# Binder notes: the S1 RNA-binding domain from Coprobacillaceae

This site asks one small helical protein to satisfy several kinds of chemistry at once. The target, an S1 RNA-binding domain-containing protein from Coprobacillaceae, presents exposed aromatic rings, a patch of acidic side chains, a lysine and strand backbone that can still hydrogen-bond. A binder needs greasy surface for the rings, charge for the acids and polar groups for the backbone, all on a few helices. The structures and the binding outcomes below are a prediction model's reasonable guesses; nothing here has been measured.

Target sequence: MEHRVKVGDIIDVTITGIQPYGAFASLPDHSSGLIHISEISDKFVRSVESFVHVGESIRVKVIDIDEVTHQAKLSLKAMHSAKESTKRA

Starting binder, 75 residues: SMMEIAEYIYRLAASDPRLREVAREILDILRRNAGKSMDEVIDIVRRIAKEKGTKEWLNAYYAIKLEWEYIKRNQ

Structure prediction before any mutation:
């Protein structure tokens, strides 16, 4: 029933804070994560707040999990890669 | 470098007042462990963040870890 977040999962997260270097997010299992600025887009990102807003729910891919703290590295740009792969089909 | 991470930690504190106290403590950890590698220092911060268990500690730790990984990947 309850599912622990794992690498490769595509989930909806809630943005809880915006920083020049990325965005903090809350995951459905109540764990925390970060979308690092390098994971927002394949193109240059001038500002994080142009892409996300606090309180917003966004779909991201989990690309790493800290084995000790169980925090998640989240990627928005990987959703573009997954979408591009799907289009090929 | 440890200098790049220290600057990053200052930005953390400036952009999120909730992280200010934790950032100051992590800067002290960096200073006290200047002779160690950045990987070693991040492991120390990880252990403290897990022990503290607060959102502030966990968020600050993870932001610093991911920034260091990015720096390493890009020389």
């Amino acid at each position: 029933m309850e599912h622990r977040v794992k690498v490769g999962d595509i989930i909806d997260v809630t943005i809880t804070g915006i920083q020049p270097y990325g965005a903090f997010a809350s995951l459905p299992d109540h764990s925390s994560g970060l979308i690092h600025i390098s994971e927002i887009s394949d193109k240059f990102v001038r500002s994080v707040e142009s892409f996300v807003h606090v309180g917003e729910s966004i779909r991201v891919k989990v690309i790493d999990i800290d084995e000790v703290t169980h925090q998640a590295k989240l990627s928005l740009k990987a959703m573009h890669s997954a979408k591009e792969s799907t289009k090929r089909a | 470098s440890m200098m790049e991470i220290a600057e990053y930690i200052y930005r953390l504190a400036a952009s999120d007042p909730r992280l200010r106290e934790v950032a100051r403590e992590i800067l002290d950890i960096l200073r006290r462990n200047a002779g160690k590698s950045m990987d070693e220092v991040i492991d120390i911060v990880r252990r403290i963040a897990k022990e503290k268990g607060t959102k502030e500690w966990l968020n600050a730790y993870y932001a610093i870890k991911l920034e260091w990984e990015y720096i390493k990947r890009n020389q």

In the starting model, helix 4 of the binder covers most of the site, helix 1 meets the target's Tyr21, and helix 3 reaches Asp66 and Val68. Each mutant below is built on the parent sequence, meaning the best design up to that point.

## Helix 4 over the strands

The first mutant is Y62W, in the middle of helix 4. In simulations of the complex with the target, it is predicted to bind more favorably than the parent sequence. The binder's Tyr62 touches the target's Leu34, Asp66, Gln71, Ala72 and Lys73, and its side chain hydrogen-bonds to the backbone of Gln71 and Lys73. Trp62 gives up Leu34 and bonds to the backbone of Ala72 instead, and nearby Lys65 loses its salt bridge with Asp66. The larger aromatic surface probably outweighs these losses. Trp62 is carried forward.

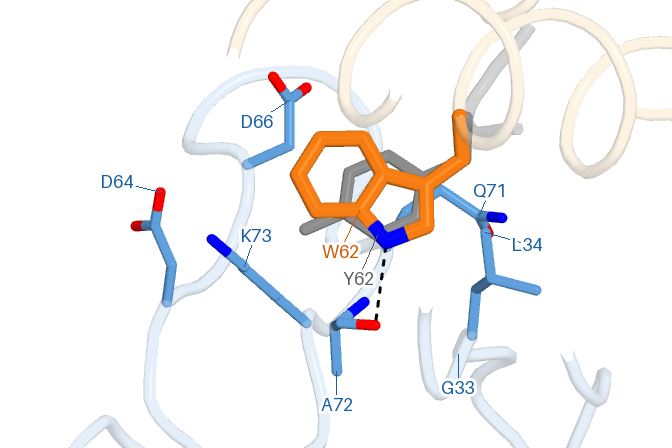
Close-up of Y62W, with the old side chain gray, the new one orange and the target's residues blue, among them Asp66, Gln71, Ala72 and Lys73. In every panel, a dashed line is a polar contact in that particular model; some don't hold up in repeat predictions, and the text doesn't count them.

The next mutant, Y61Q/Y70Q, changes two tyrosines on helix 4. Affinity annotation (Y61Q/Y70Q): a large predicted decline from the parent sequence. Tyr61 hydrogen-bonds to the target's Asp66 and lies against Thr69, while Tyr70 covers His36 and Ser38. Both glutamines keep only light contact. Losing two aromatic rings at once is the likely reason, though the pair cannot show which matters more. The parent sequence stays.

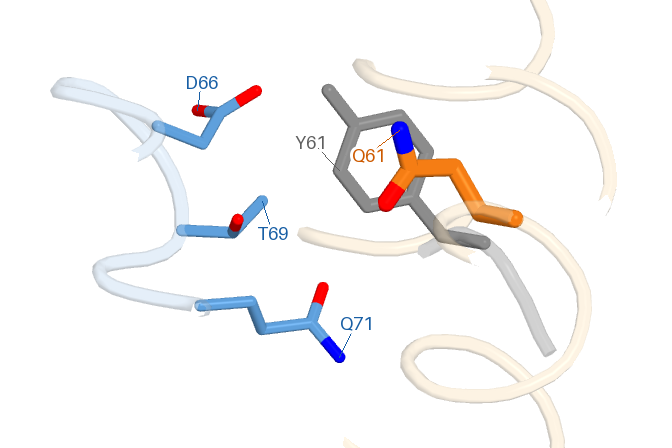
Close-up of Y61Q beside the target's Asp66, Thr69 and Gln71.

R46G/L66I pairs a replacement on helix 3 with one on helix 4. The binder bearing it is predicted to stick to the target worse than the parent sequence does. Arg46 forms a salt bridge with the target's Asp66 and rests on Val68; Gly46 has no side chain to do either. Ile66 keeps Leu66's contacts with Leu34 and Lys73 and adds His36. The missing charge at 46 is the likelier culprit, but the two replacements are not separated. The parent sequence stays.

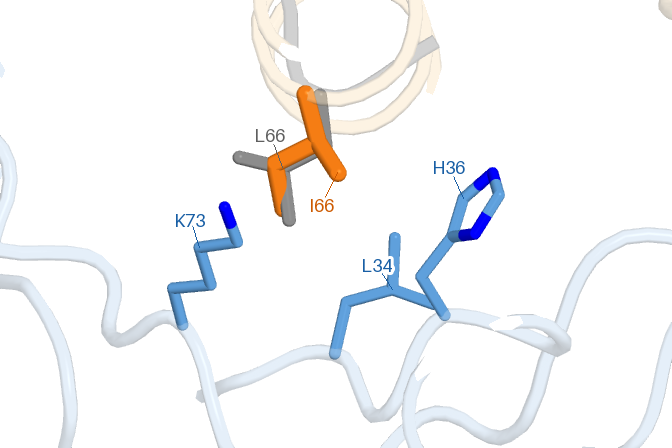
Close-up of L66I beside the target's Leu34, His36 and Lys73.

## Helix 1 at Tyr21 and Gln19

L12M/S15T changes two positions on helix 1. For this mutant, binding to the target probably improves. Met12 covers the target's Tyr21 as Leu12 did. Thr15 keeps the side chain's hydrogen bond to Gln19 and the contact with Pro20, and its own backbone now bonds to Gln19 as well. Threonine's extra methyl group may help at this spot, but the credit belongs to the pair. Both replacements are carried forward.

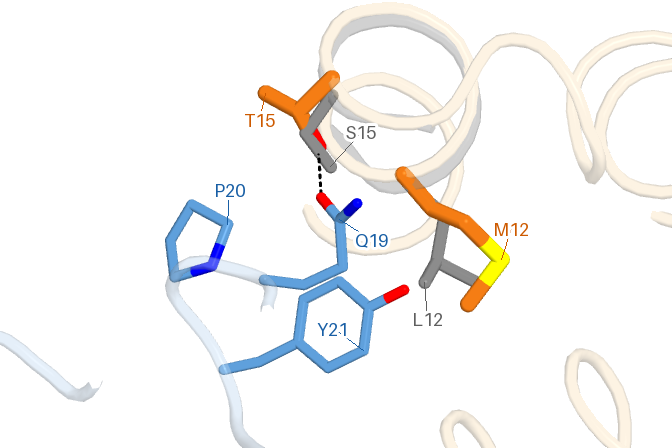
Close-up of S15T and L12M beside the target's Gln19, Pro20 and Tyr21.

## Position 58 and the far end of helix 4

L58R puts a charged side chain near the start of helix 4. I'd call it neutral for binding the target, as far as the model can tell. Leu58 and Arg58 both lie against the target's Thr69 and Gln71, and both keep a hydrogen bond from the binder's backbone to Gln71. The long arginine can probably cover the same surface as leucine. Nearby Asn59 gains a bond to Gln71, while Thr15 loses its backbone bond to Gln19. The parent sequence keeps Leu58.

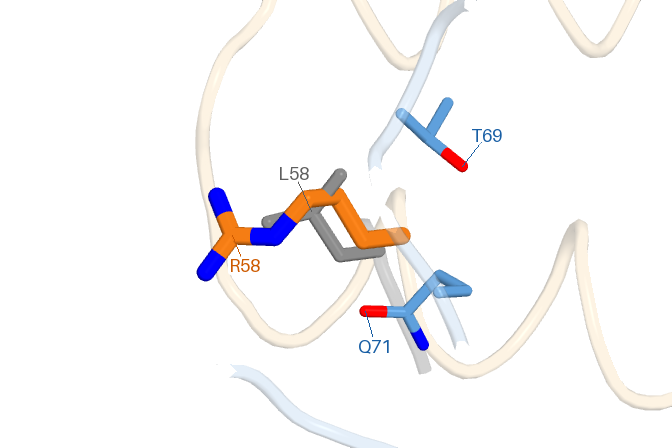
Close-up of L58R beside the target's Thr69 and Gln71.

L66W/R73M works further along helix 4. Judged against the parent sequence, this mutant's predicted hold on the target is looser. Trp66 touches more of the target than Leu66 did, adding Ile35, His36, Glu39 and Ile63 to Leu34 and Lys73. Residue 73 has no steady contact before or after. More contact does not bring better predicted binding here; the contacts don't say why, and the two replacements are not separated. The parent sequence stays.

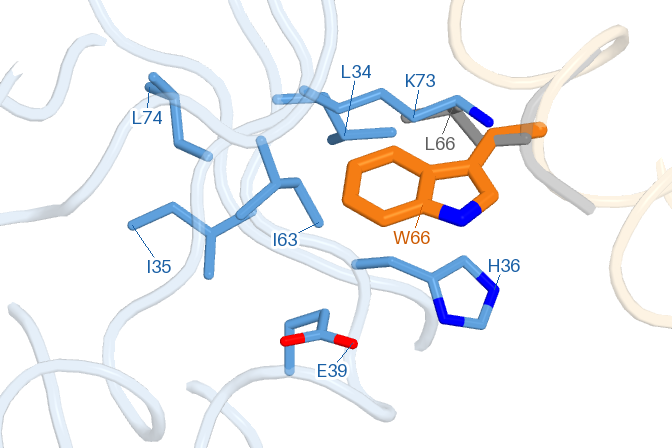
Close-up of L66W beside target residues including Leu34, His36, Glu39 and Lys73.

## Lys52, Ile64 and the Phe24 side

K52E/I64A changes one residue on helix 3 and one on helix 4, neither in steady contact with the target. In simulations of the complex, this mutant is predicted to bind less favorably than the parent sequence. The only recorded change at the interface is the loss of Thr15's backbone bond to the target's Gln19, which also vanishes in the neutral L58R mutant. The contacts therefore don't explain the result. The parent sequence stays.

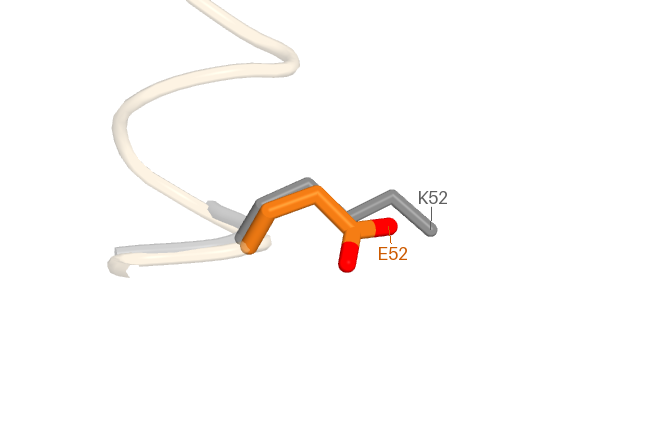
Close-up of K52E, with no target residue close enough to be drawn.

L19Q is a single replacement on helix 2. Affinity annotation (L19Q): a predicted decline from the parent sequence. Leu19 lies against the target's Phe24, and Gln19 of the binder makes no steady contact. On helix 1, Thr15 also loses its backbone bond to the target's Gln19 and its contact with Pro20. A polar side chain is probably a poor partner for a phenylalanine ring. The parent sequence keeps Leu19.

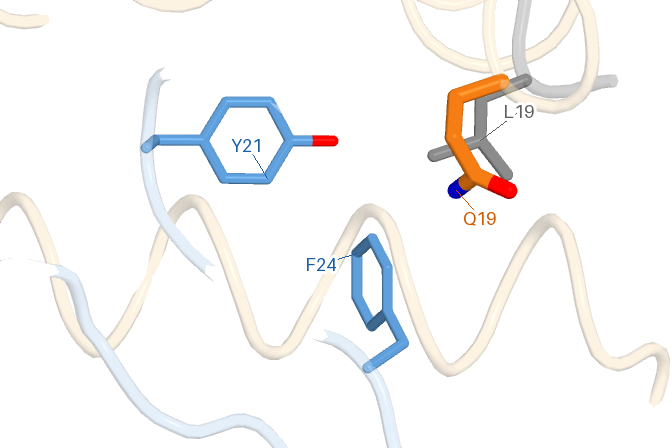
Close-up of L19Q beside the target's Tyr21 and Phe24.

## Positions 58, 73 and 8

L58R/R73K revisits position 58 and adds a replacement near the end of helix 4. The binder bearing it is predicted to stick to the target as well as the parent sequence does. Arg58 again matches Leu58's contacts with Thr69 and Gln71, and Asn59 again bonds to Gln71. Residue 73 has no steady contact as arginine or as lysine, and the swap preserves its positive charge. Neither replacement is carried forward.

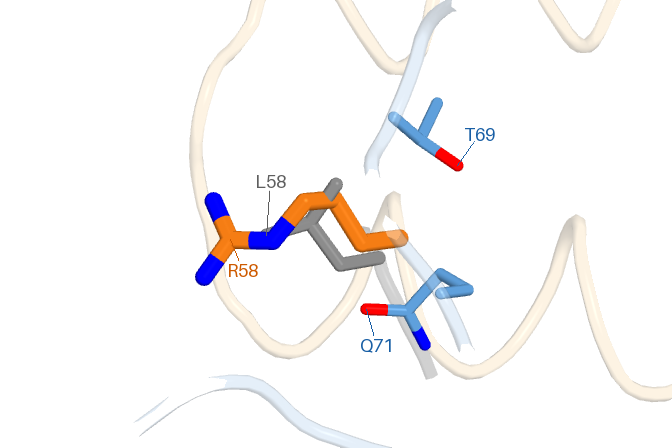
Close-up of L58R, from the mutant that also carries R73K, beside the target's Thr69 and Gln71.

Y8F/L58R combines position 58 with a replacement on helix 1. For this mutant, binding to the target probably improves. Phe8 covers the target's Tyr21 just as Tyr8 did, without a hydroxyl that had no recorded partner. Glu69 gains a salt bridge with Lys73, while Thr15 and Asp16 lose hydrogen bonds to Gln19. Since L58R alone is neutral on this same parent, the gain points to Y8F or to the two working together. Both are carried forward.

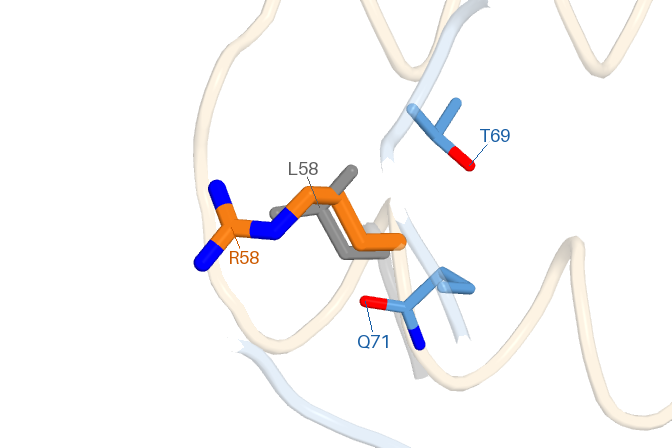
Close-up of L58R, from the mutant that also carries Y8F, beside the target's Thr69 and Gln71.

## Arg46, Phe8 and Tyr70

R46Y is a single replacement on helix 3. I'd call it a loser for binding the target, on the model's evidence. Arg46 has a salt bridge with the target's Asp66 and covers Val68. Tyr46 manages a hydrogen bond to Asp66 but loses Val68, and Tyr61 on helix 4 loses its contacts with Asp66 and Thr69. A neutral tyrosine probably answers the aspartate's charge less well. The parent sequence keeps Arg46.

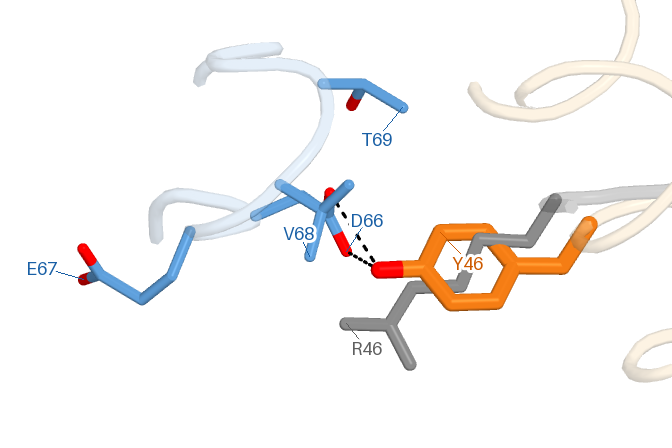
Close-up of R46Y beside the target's Asp66, Glu67, Val68 and Thr69.

F8Q/Y70N places polar side chains on helix 1 and helix 4. Judged against the parent sequence, its predicted hold on the target is far looser. Gln8 still touches the target's Tyr21, and Asn70 still touches His36 but no longer Ser38. So most contacts survive in name; the likely loss is in quality, with two aromatic rings gone. The pair does not show how the damage divides. The parent sequence stays.

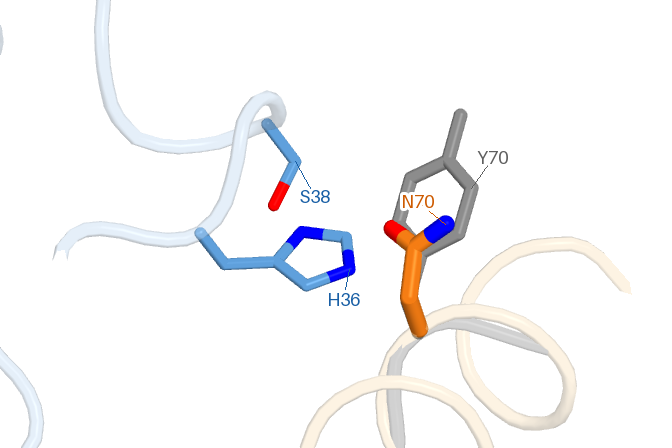
Close-up of Y70N beside the target's His36 and Ser38.

## Position 58, Lys50 and Glu67

R58Y tries an aromatic at position 58. In simulations of the complex with the target, it is predicted to bind about as favorably as the parent sequence. Tyr58 keeps the contacts with Thr69 and Gln71, along with the binder's backbone bond to Gln71. That bond does not depend on the side chain, which may be why the position is so tolerant. The parent sequence keeps Arg58.

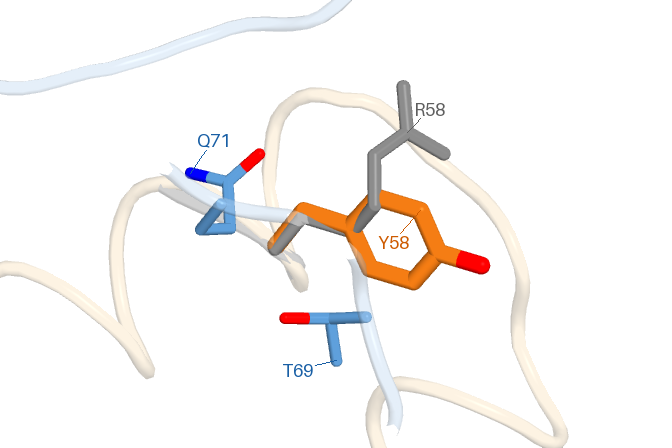
Close-up of R58Y beside the target's Thr69 and Gln71.

K50L/E67L swaps two charged residues, on helices 3 and 4, for leucine. Affinity annotation (K50L/E67L): a large predicted decline from the parent sequence. In the parent, Lys50 rests on the target's Val68 and Glu67 hydrogen-bonds to His36. For the mutant, the model cannot settle on a reliable placement against the target, so there are no new contacts to interpret. Glu67's lost hydrogen bond may contribute, but the replacements come together. The parent sequence stays.

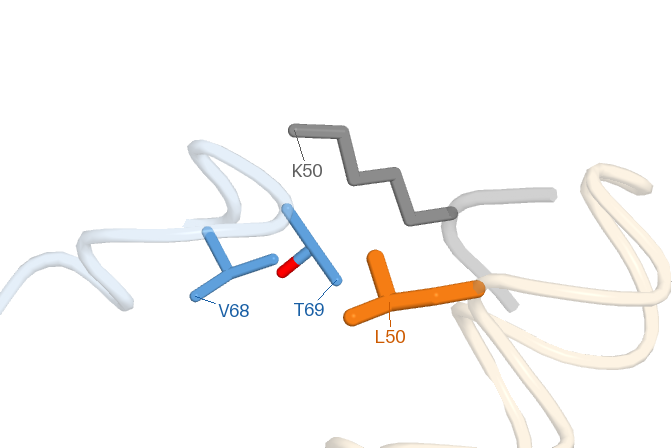
Close-up of K50L beside the target's Val68 and Thr69.

## Around Trp62 and Asp66

W62L/L66I changes two neighbors on the face of helix 4. The binder bearing it is predicted to stick to the target worse than the parent sequence does. Trp62 spans Asp66, Gln71, Ala72 and Lys73 and bonds to the backbone of Ala72. Leu62 shifts to Gly33, Leu34 and Gln71, with no such bond. Ile66 keeps Leu34 and Lys73 and gains His36. Asp66 trades its salt bridge with Arg46 for one with Lys65. Losing the tryptophan's surface and polar group is the likely reason, though Ile66 is not cleared. The parent sequence stays.

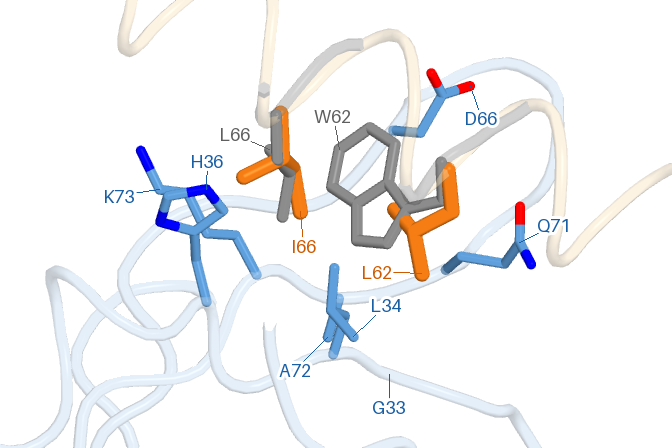
Close-up of W62L and L66I beside target residues including Leu34, His36, Ala72 and Lys73.

R46M/E67K alters charge on helices 3 and 4. For this mutant, binding to the target probably deteriorates sharply. Met46 still covers the target's Val68 but cannot form the salt bridge with Asp66. Lys67 touches His36 only lightly, without Glu67's hydrogen bond, and Glu69 loses its salt bridge with Lys73. The lost polar and charged pairings probably account for the drop, in shares the pair cannot reveal. The parent sequence stays.

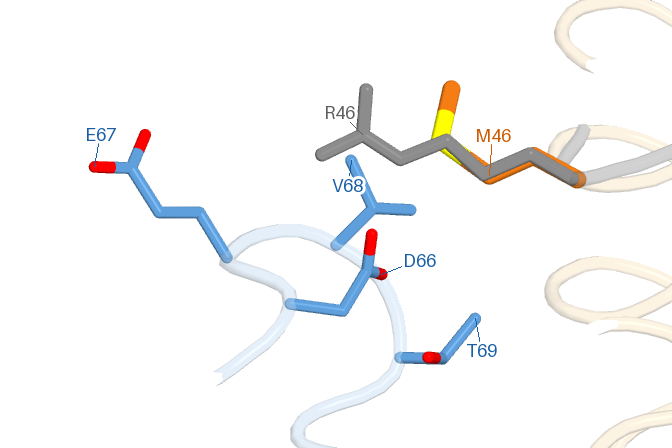
Close-up of R46M beside the target's Asp66, Glu67, Val68 and Thr69.

L19N/Y61R joins a replacement on helix 2 to one on helix 4. I'd call it a loser for binding the target, again as predicted. Arg61 forms a salt bridge with the target's Asp66 and a hydrogen bond to Gln71, but loses Tyr61's contact with Thr69. Meanwhile Arg46 loses its own salt bridge with Asp66, and Lys50 no longer covers Val68. The new charge probably duplicates a role already filled. Asn19, like Leu19 in this parent, makes only slight contact. The parent sequence stays.

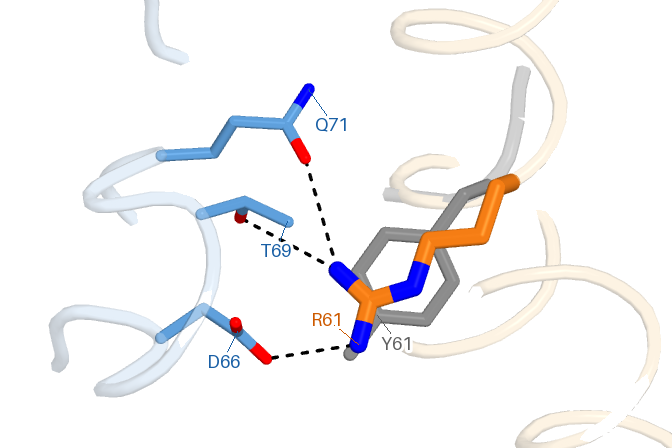
Close-up of Y61R beside the target's Asp66, Thr69 and Gln71.

The overall best is therefore the Y8F/L58R mutant, which also carries L12M, S15T and Y62W. It is predicted to bind far better than the starting design.

Final binder: SMMEIAEFIYRMAATDPRLREVAREILDILRRNAGKSMDEVIDIVRRIAKEKGTKEWRNAYWAIKLEWEYIKRNQ

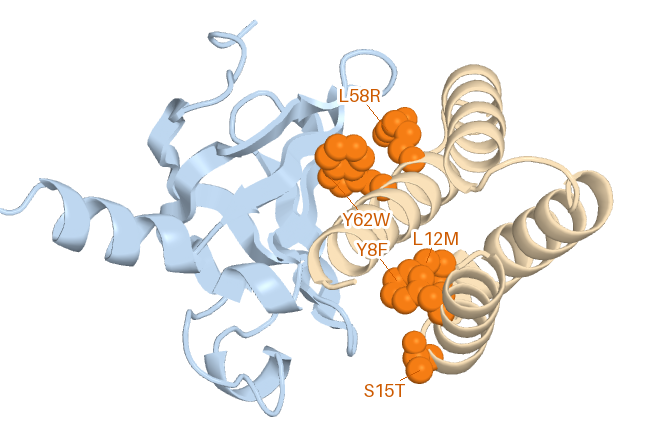
The whole final complex, with the target pale blue, the binder pale orange, and the side chains that differ from the start as orange spheres.

## What this target wants from a binder

The predictions favor a broad aromatic at position 62, against the target's Gln71, Ala72 and Lys73, with a polar group that can reach strand backbone. Tryptophan is predicted to beat tyrosine there in a direct comparison, and leucine does worse in company with L66I. Position 46 wants arginine for the target's Asp66: glycine, tyrosine and methionine all come out worse, though only tyrosine is tested alone.

Helix 1 should offer greasy surface to the target's Tyr21, with phenylalanine at 8 and methionine at 12, while threonine at 15 serves Gln19 and Pro20. The evidence for these comes from paired replacements, though it is firmer for Phe8. Leucine suits position 19, near Phe24, better than glutamine does.

Tyrosines at 61 and 70 and glutamate at 67 look worth keeping, as does leucine at 66, but every test of them included a second replacement. Position 58 is permissive: leucine, arginine and tyrosine come out about level. What to avoid, as the predictions have it, is trading aromatics for small polar side chains, removing the positive charge facing Asp66, or assuming that more contact means tighter binding. Residues away from the interface deserve care too, since K52E/I64A is predicted to weaken binding although neither residue steadily touches the target.